# Designing a minibinder for a LytR/AlgR family response regulator

The target is a LytR/AlgR family response regulator transcription factor from Bacteroidota, possibly a single domain of it.

Target sequence: RPSPELPETPYLLVNVNKKRVKIFLADILYIESKKEYINIVTSQQAYLTKYPLGEIDQQLDKARFIRIHRSFIVAKEKIRAFNSAEVEIGGEQIPIGRSYKELVLSMLGEPLG

Starting binder: EEEIVVAQMDDGVEGVSEEEILEDARLYARWKRRKRKDLRSHRLVRIKLEYEGDIVYAYYYWRR

Predicted complex (target, then binder):
Amino acid sequence: RPSPELPETPYLLVNVNKKRVKIFLADILYIESKKEYINIVTSQQAYLTKYPLGEIDQQLDKARFIRIHRSFIVAKEKIRAFNSAEVEIGGEQIPIGRSYKELVLSMLGEPLG
Amino acid sequence: EEEIVVAQMDDGVEGVSEEEILEDARLYARWKRRKRKDLRSHRLVRIKLEYEGDIVYAYYYWRR
């Protein structure tokens, strides 16, 4: 069960391989949906936990995280570059879904060129 | 030689066309192919959508 209030160091508490694991929000690059599981990708490793992407989207701080695709939530502060089609995070280009483009670009600003 | 990948939707499929869902699925498939070297020699031949309440699942079929 995610924390209802921000702790001093915000984190997600998730189950991974029968262990409860703390994943600090500041370490998260992006979250990928994989059927009944989400894959939480950090700078150090990825964590696979059974949880719906839509529910985690509702729990995450919108000031920090933005859903850019039906299958992806990304950390806004980790975006290194973006255009109308993709965001770049950790050397990966993650696609912006068609229905997400207007909102995402308004929240991230206009790219030059 | 098949890979199953799941995409989830937030709320209600009303107001979201199947074509929009397939567009997002095709974007996801392109991303996945770039990420996985074993898929680079494959092409995507079919996307199958299954709906479970408000959740849509996308299954991706690849051929060498």

All structures and binding effects described here are computed, not measured.

## The first strand and adjoining loop

Binder D10, in the first strand, forms a salt bridge with target R67. If D10L went into the binder, would the complex be more or less stable?

Result: More stable, by prediction, so this variant becomes the parent, the design that subsequent mutations build on. L10 packs against target R70, while binder Q8 and M9 gain hydrogen bonds to the backbone of target S33 and K34. A better-seated strand may outweigh the lost salt bridge.

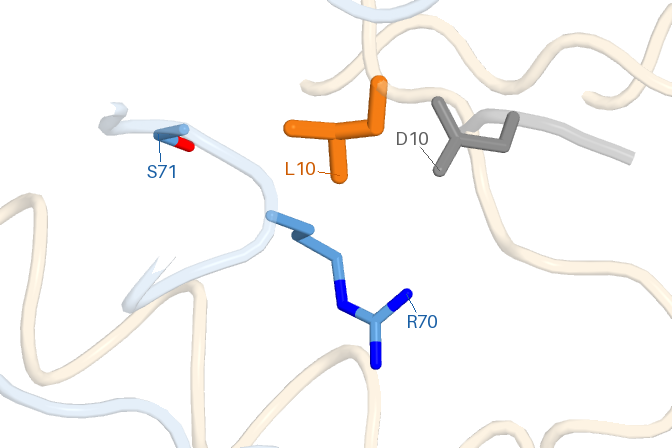
D10L near target R70 and S71, with the old binder laid onto the new pose, the old side chain gray, the new one orange and target residues blue. These views use one predicted model apiece and draw its polar contacts as dashes; a bond that most other predictions lack is treated as absent in the text.

Binder S17, in the loop, has no lasting contact with the target. In the model, does S17P tighten or loosen the complex?

Result: Neither, and the parent stays. Proline makes no steady contact either, which probably explains the tolerance.

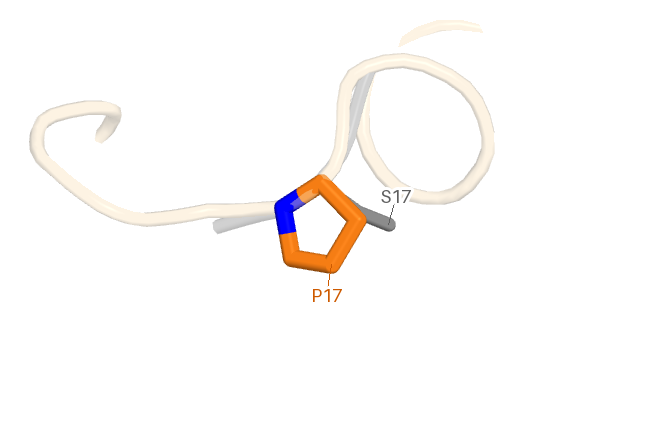
S17P, with no target residue near enough to draw.

## The helix and the neighboring strand

On the binder helix, E23 forms a salt bridge with target R98, and R34 hydrogen-bonds to the backbone of target Q93. Suppose E23R and R34P were introduced. What would happen to binding?

Result: It is predicted to weaken greatly. R23 puts a positive charge beside target R98, and P34 loses the hydrogen bond. Charge repulsion, a helix disturbed by proline, or both could be responsible.

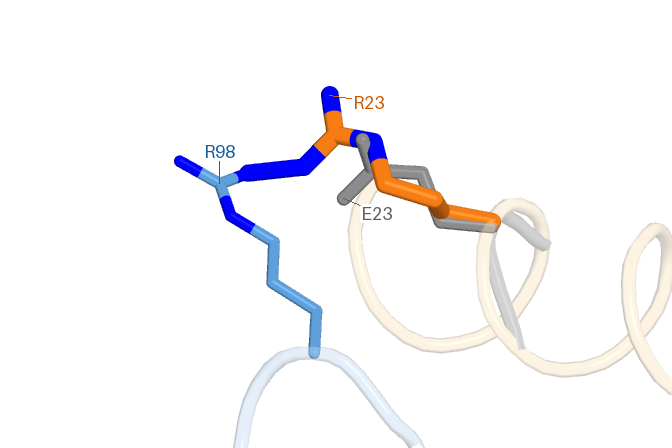
E23R beside target R98.

Binder Y28, mid-helix, hydrogen-bonds to target E32 and packs against target E32, S71 and F72. Does Y28H strengthen or weaken the complex?

Result: It weakens the modelled complex sharply. Histidine keeps the hydrogen bond but no longer packs on target E32, and binder A7 and W31 each lose a hydrogen bond. The smaller ring probably fills this site less well.

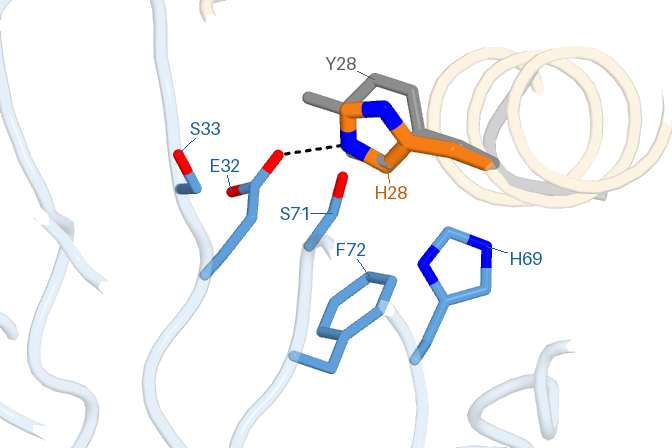
Y28H among target E32, S71 and F72.

Binder M9 bonds through its backbone to target S33 and K34 and lies against target K35 and P52. With M9R, would the complex be more or less stable?

Result: More stable in the prediction, and M9R joins the parent. Arginine keeps the backbone bonds and the packing on target P52, but adds no contact that explains the gain.

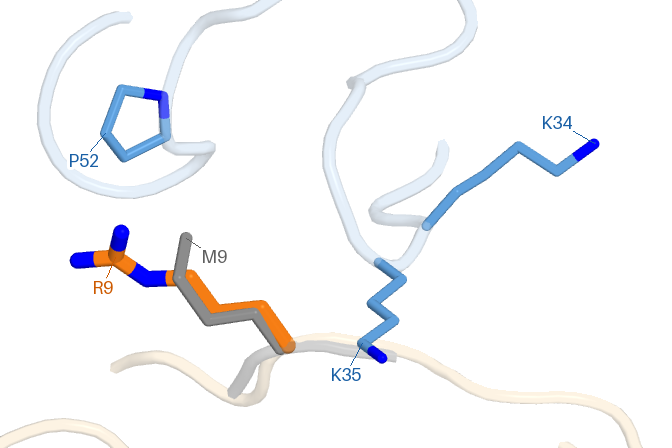
M9R near target K34, K35 and P52.

## The loop and the helix face at target E32

Binder V13, in the loop, grazes target R70. Binder K32, on the helix, forms a salt bridge with target E32 but sits near the like-charged target K34. Do V13I and K32R tighten or loosen the modelled complex?

Result: They loosen it. Both new residues keep essentially the old contacts, leaving the loss unexplained.

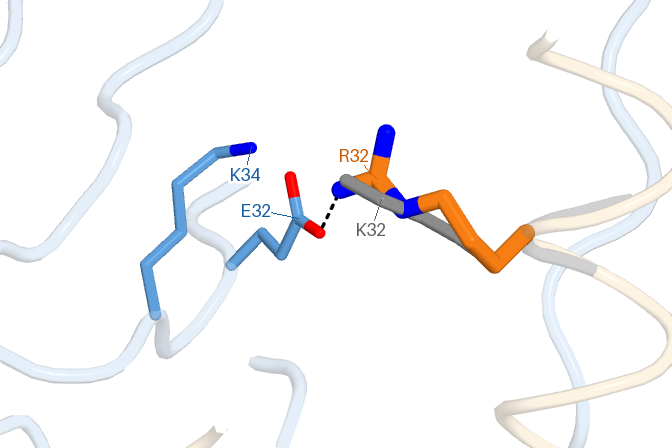
K32R beside target E32 and K34.

Binder G12 makes a backbone hydrogen bond to target R70. Suppose G12N were introduced with K32W, which replaces the salt-bridging lysine. What would happen to binding?

Result: It would probably weaken a great deal. N12 adds a hydrogen bond to target Y100, while W32 trades the salt bridge to target E32 for a hydrogen bond. Tryptophan's bulk may be costly, but the two effects cannot be separated here.

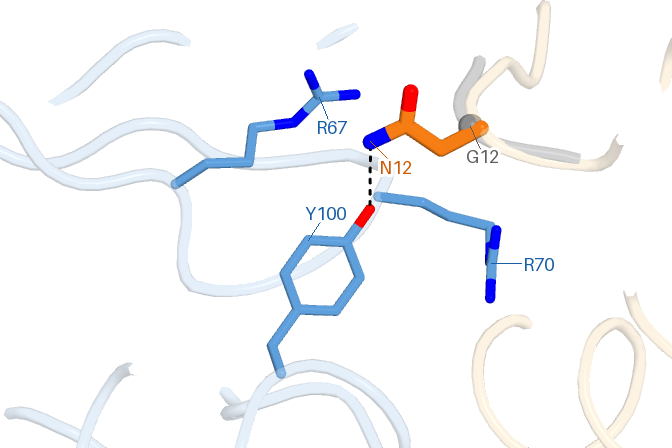
G12N near target R67, R70 and Y100.

Binder D11, in the loop, hydrogen-bonds to the backbone of target G54. Does D11Y, with K32Y at the salt bridge to target E32, strengthen or weaken the complex?

Result: Neither, by prediction, so the parent stays. Y11 packs against target S33, P52 and L53 and hydrogen-bonds to target L53 and R70, while Y32 makes only glancing contact. Gains and losses may cancel, or the salt bridge may matter little.

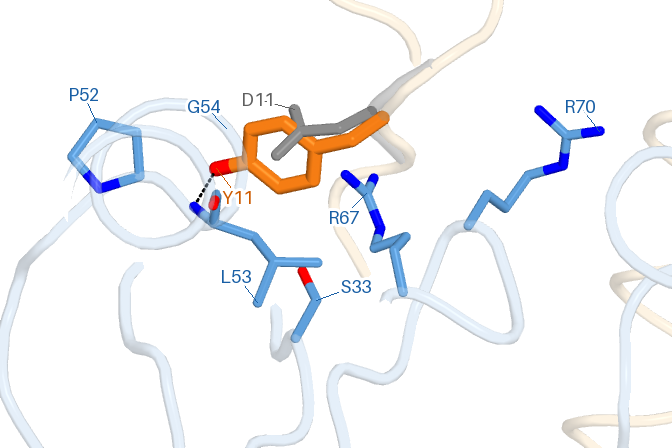
D11Y among target S33, P52, L53 and R70.

Binder E23 pairs with target R98, and binder Y28 hydrogen-bonds to target E32. If E23M and Y28F went in, would the complex be more or less stable?

Result: Far less stable, as computed. Both residues keep their packing, but the salt bridge and hydrogen bond disappear. Shape alone seems insufficient at one or both positions.

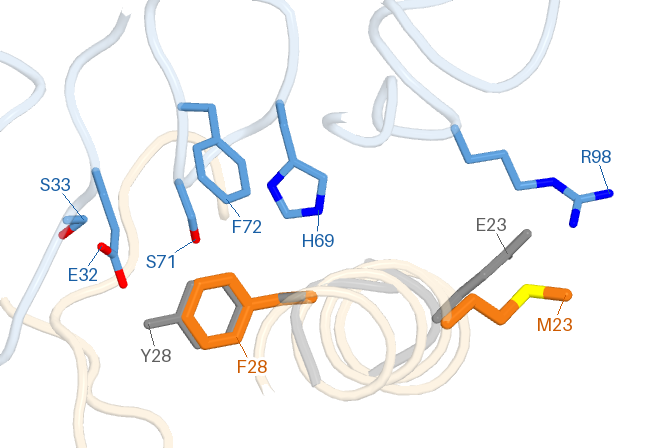
Y28F and E23M with target E32, S71, F72 and R98.

The ring of binder Y28 rests on target E32, S71 and F72. In the model, does Y28N tighten or loosen the complex?

Result: It loosens it greatly. Asparagine offers only a hydrogen bond to target S71. Binder W31 gains contacts, but these apparently cannot replace the tyrosine.

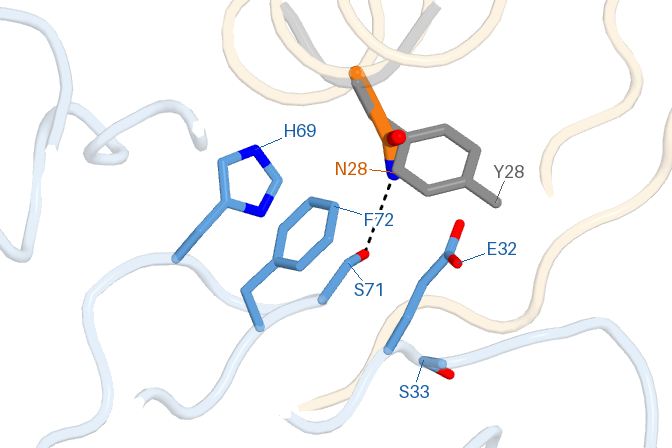
Y28N among target E32, S71 and F72.

## The strand and helix around target H69 to S71

Binder Q8 hydrogen-bonds to target S71 and the target S33 backbone. Binder E20, on the helix, forms a salt bridge with target R70 and hydrogen-bonds to target S99. Suppose Q8N and E20Y were introduced. What would happen to binding?

Result: Probably little change, and the parent stays. N8 keeps the bond to target S71, while Y20 only packs on target R98. New contacts from binder R9, V16 and L27 may offset the losses.

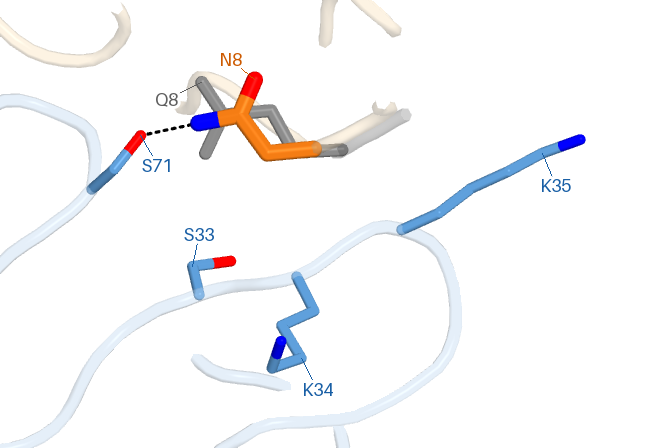
Q8N near target S33, K34 and S71.

Binder R9 bonds through its backbone to target S33 and K34 and touches target P52. Does R9K strengthen or weaken the complex?

Result: Neither in the model, so arginine stays. Lysine keeps the backbone bonds and packs on target K35 instead. Either long, positive side chain seems to suit this position.

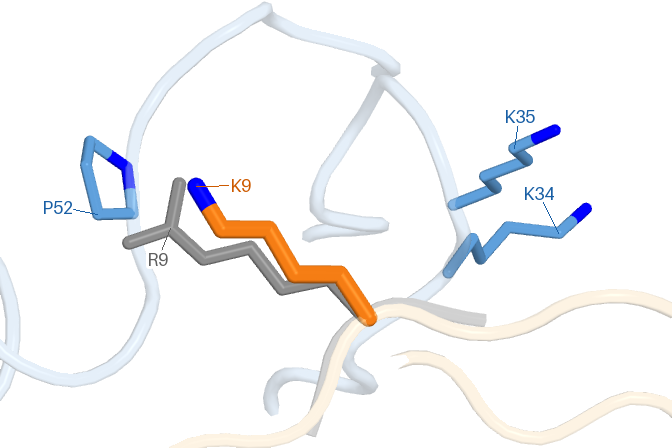
R9K near target K34, K35 and P52.

Binder I21, on the helix, only brushes target R70. With I21Q, would the complex be more or less stable?

Result: Less stable, by prediction. Glutamine makes the same faint contact, so the interface offers no explanation. Isoleucine might support the binder's own fold.

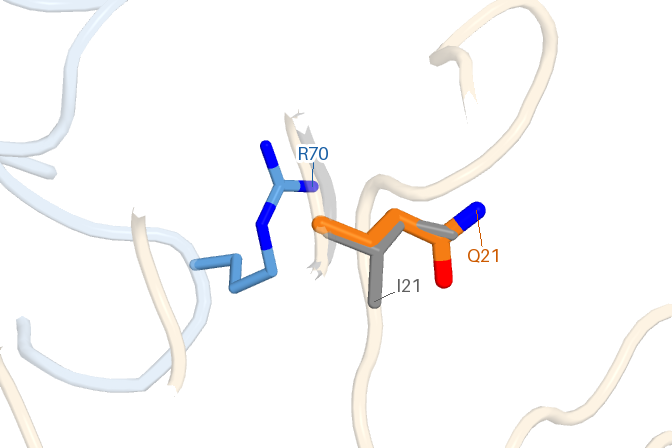
I21Q near target R70.

Binder G12 bonds through its backbone to target R70, and binder L27, on the helix, packs against target P95. Do G12N and L27E tighten or loosen the modelled complex?

Result: They tighten it, and both join the parent. N12 again reaches target Y100, and E27 hydrogen-bonds to target H69 while still packing on target P95. Binder E19 also gains a salt bridge with target R98. The added polar contacts plausibly help, though neither mutation can be credited alone.

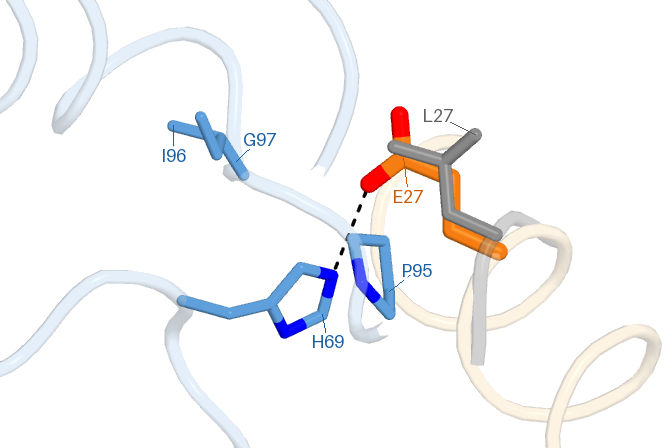
L27E near target H69 and P95.

## The helix ends and the strands

Binder K35, late in the helix, packs against target E92 and forms a salt bridge with it. Suppose K35I were introduced. What would happen to binding?

Result: Probably little change, so lysine stays. Isoleucine hardly reaches target E92, and binder W31 loses its hydrogen bond to that residue. These polar contacts appear to contribute little.

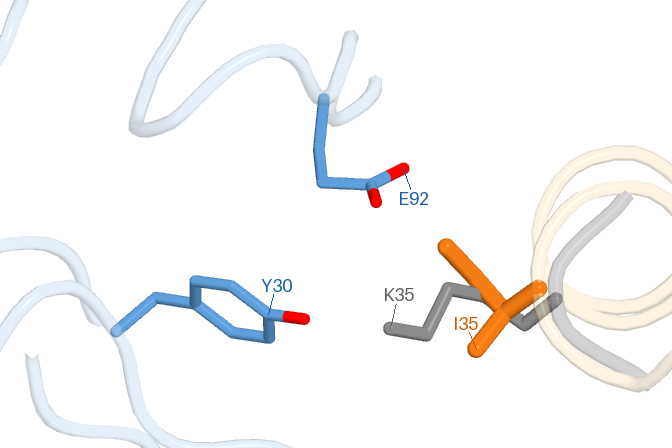
K35I near target Y30 and E92.

Binder Q8 packs on target K34 and hydrogen-bonds to target S33 and S71. Does Q8Y strengthen or weaken the complex?

Result: It greatly weakens the predicted complex. Tyrosine keeps the packing but loses both hydrogen bonds, and binder R9 loses its backbone bond to target K34. The ring may pry the strand away where the smaller asparagine fitted.

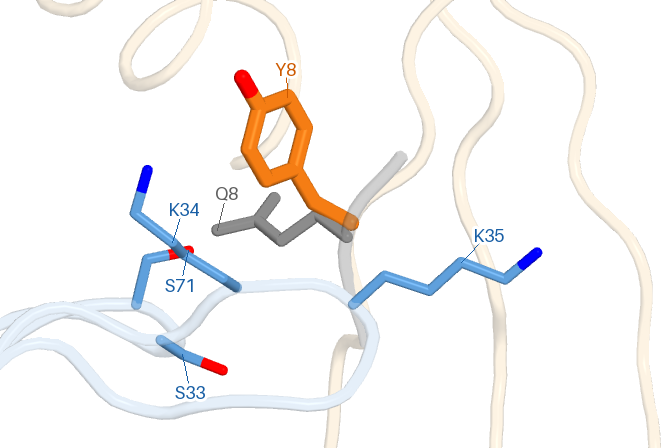
Q8Y near target S33, K34 and S71.

Binder A7, in the first strand, lies against target K35. If A7D went in, would the complex be more or less stable?

Result: Less stable, as computed. Aspartate packs on the target lysine without forming a salt bridge. Its poor fit to strands, or the cost of shedding water, may be the reason.

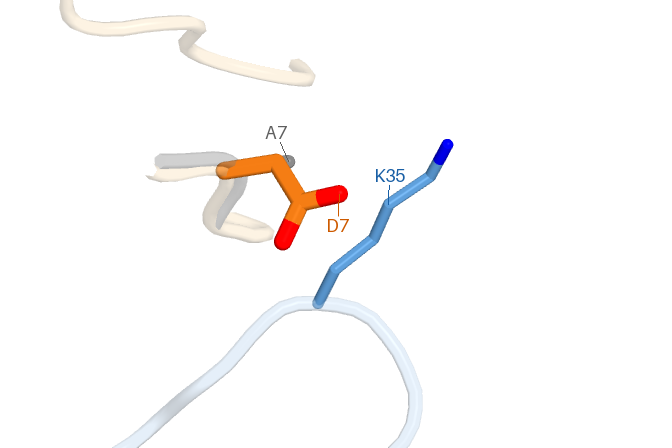
A7D beside target K35.

Binder E20 makes polar contacts with target R70, R98 and S99, and binder Y28 with target E32. In the model, do E20I and Y28L tighten or loosen the complex?

Result: They loosen it greatly. I20 scarcely meets the target, and L28 packs on target H69, S71 and F72 but loses target E32. The other variants make position 28 the likelier cause, without proving it.

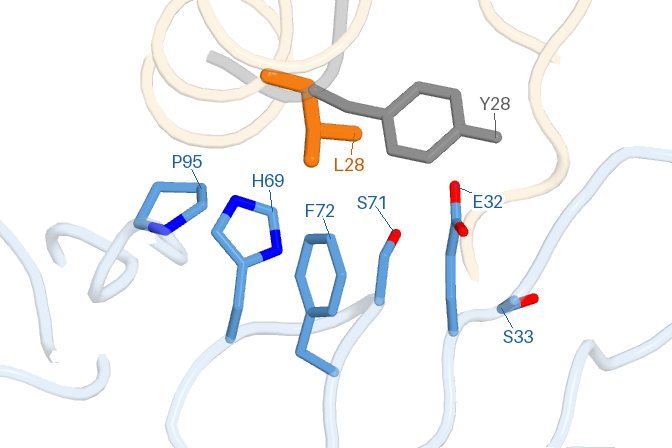
Y28L among target E32, H69, S71 and F72.

Binder Y57, in the third strand, packs against target K35. Suppose Y57D were introduced. What would happen to binding?

Result: Probably little change, and the parent stays. Aspartate also touches target K35, suggesting that the ring is dispensable.

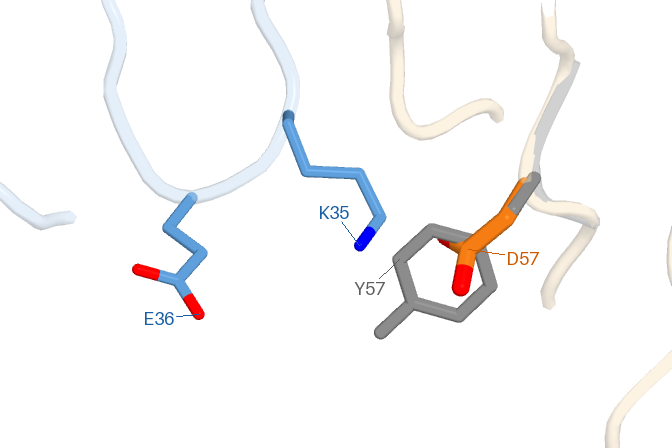
Y57D near target K35 and E36.

## What the predictions favor

The best design carries M9R, D10L, G12N and L27E, and is predicted to bind far better than the starting binder.

Final binder: EEEIVVAQRLDNVEGVSEEEILEDAREYARWKRRKRKDLRSHRLVRIKLEYEGDIVYAYYYWRR

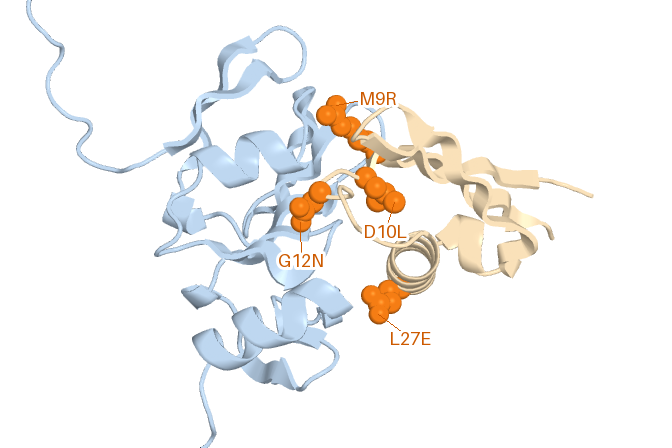
The final complex, with the target pale blue, the binder pale orange and the changed side chains as orange spheres.

On the helix, the predictions favor tyrosine at binder position 28, packing against target S71 and F72 and hydrogen-bonding to target E32. Every variant replacing it fares far worse. Binder W31 covers target Y30, F72 and P95, while acidic binder residues 19, 20, 23 and 24 face target R70 and R98. Binder D24 and W31 are never mutated, so their importance is inferred from contacts.

Along the first strand, the predictions favor alanine over aspartate at binder position 7, a slim amide at 8, arginine or lysine at 9 and leucine at 10, holding the strand against target S33 to K35. As a pair, binder N12 and E27 add favorable bonds to target Y100 and H69.

Binder positions 17, 35 and 57 tolerate the changes tried. The models argue against tyrosine at binder position 8 and glutamine at 21. Less certainly, since these come from paired mutations, they disfavor losing the acid at 23, tryptophan at 32, proline at 34, and V13I with K32R.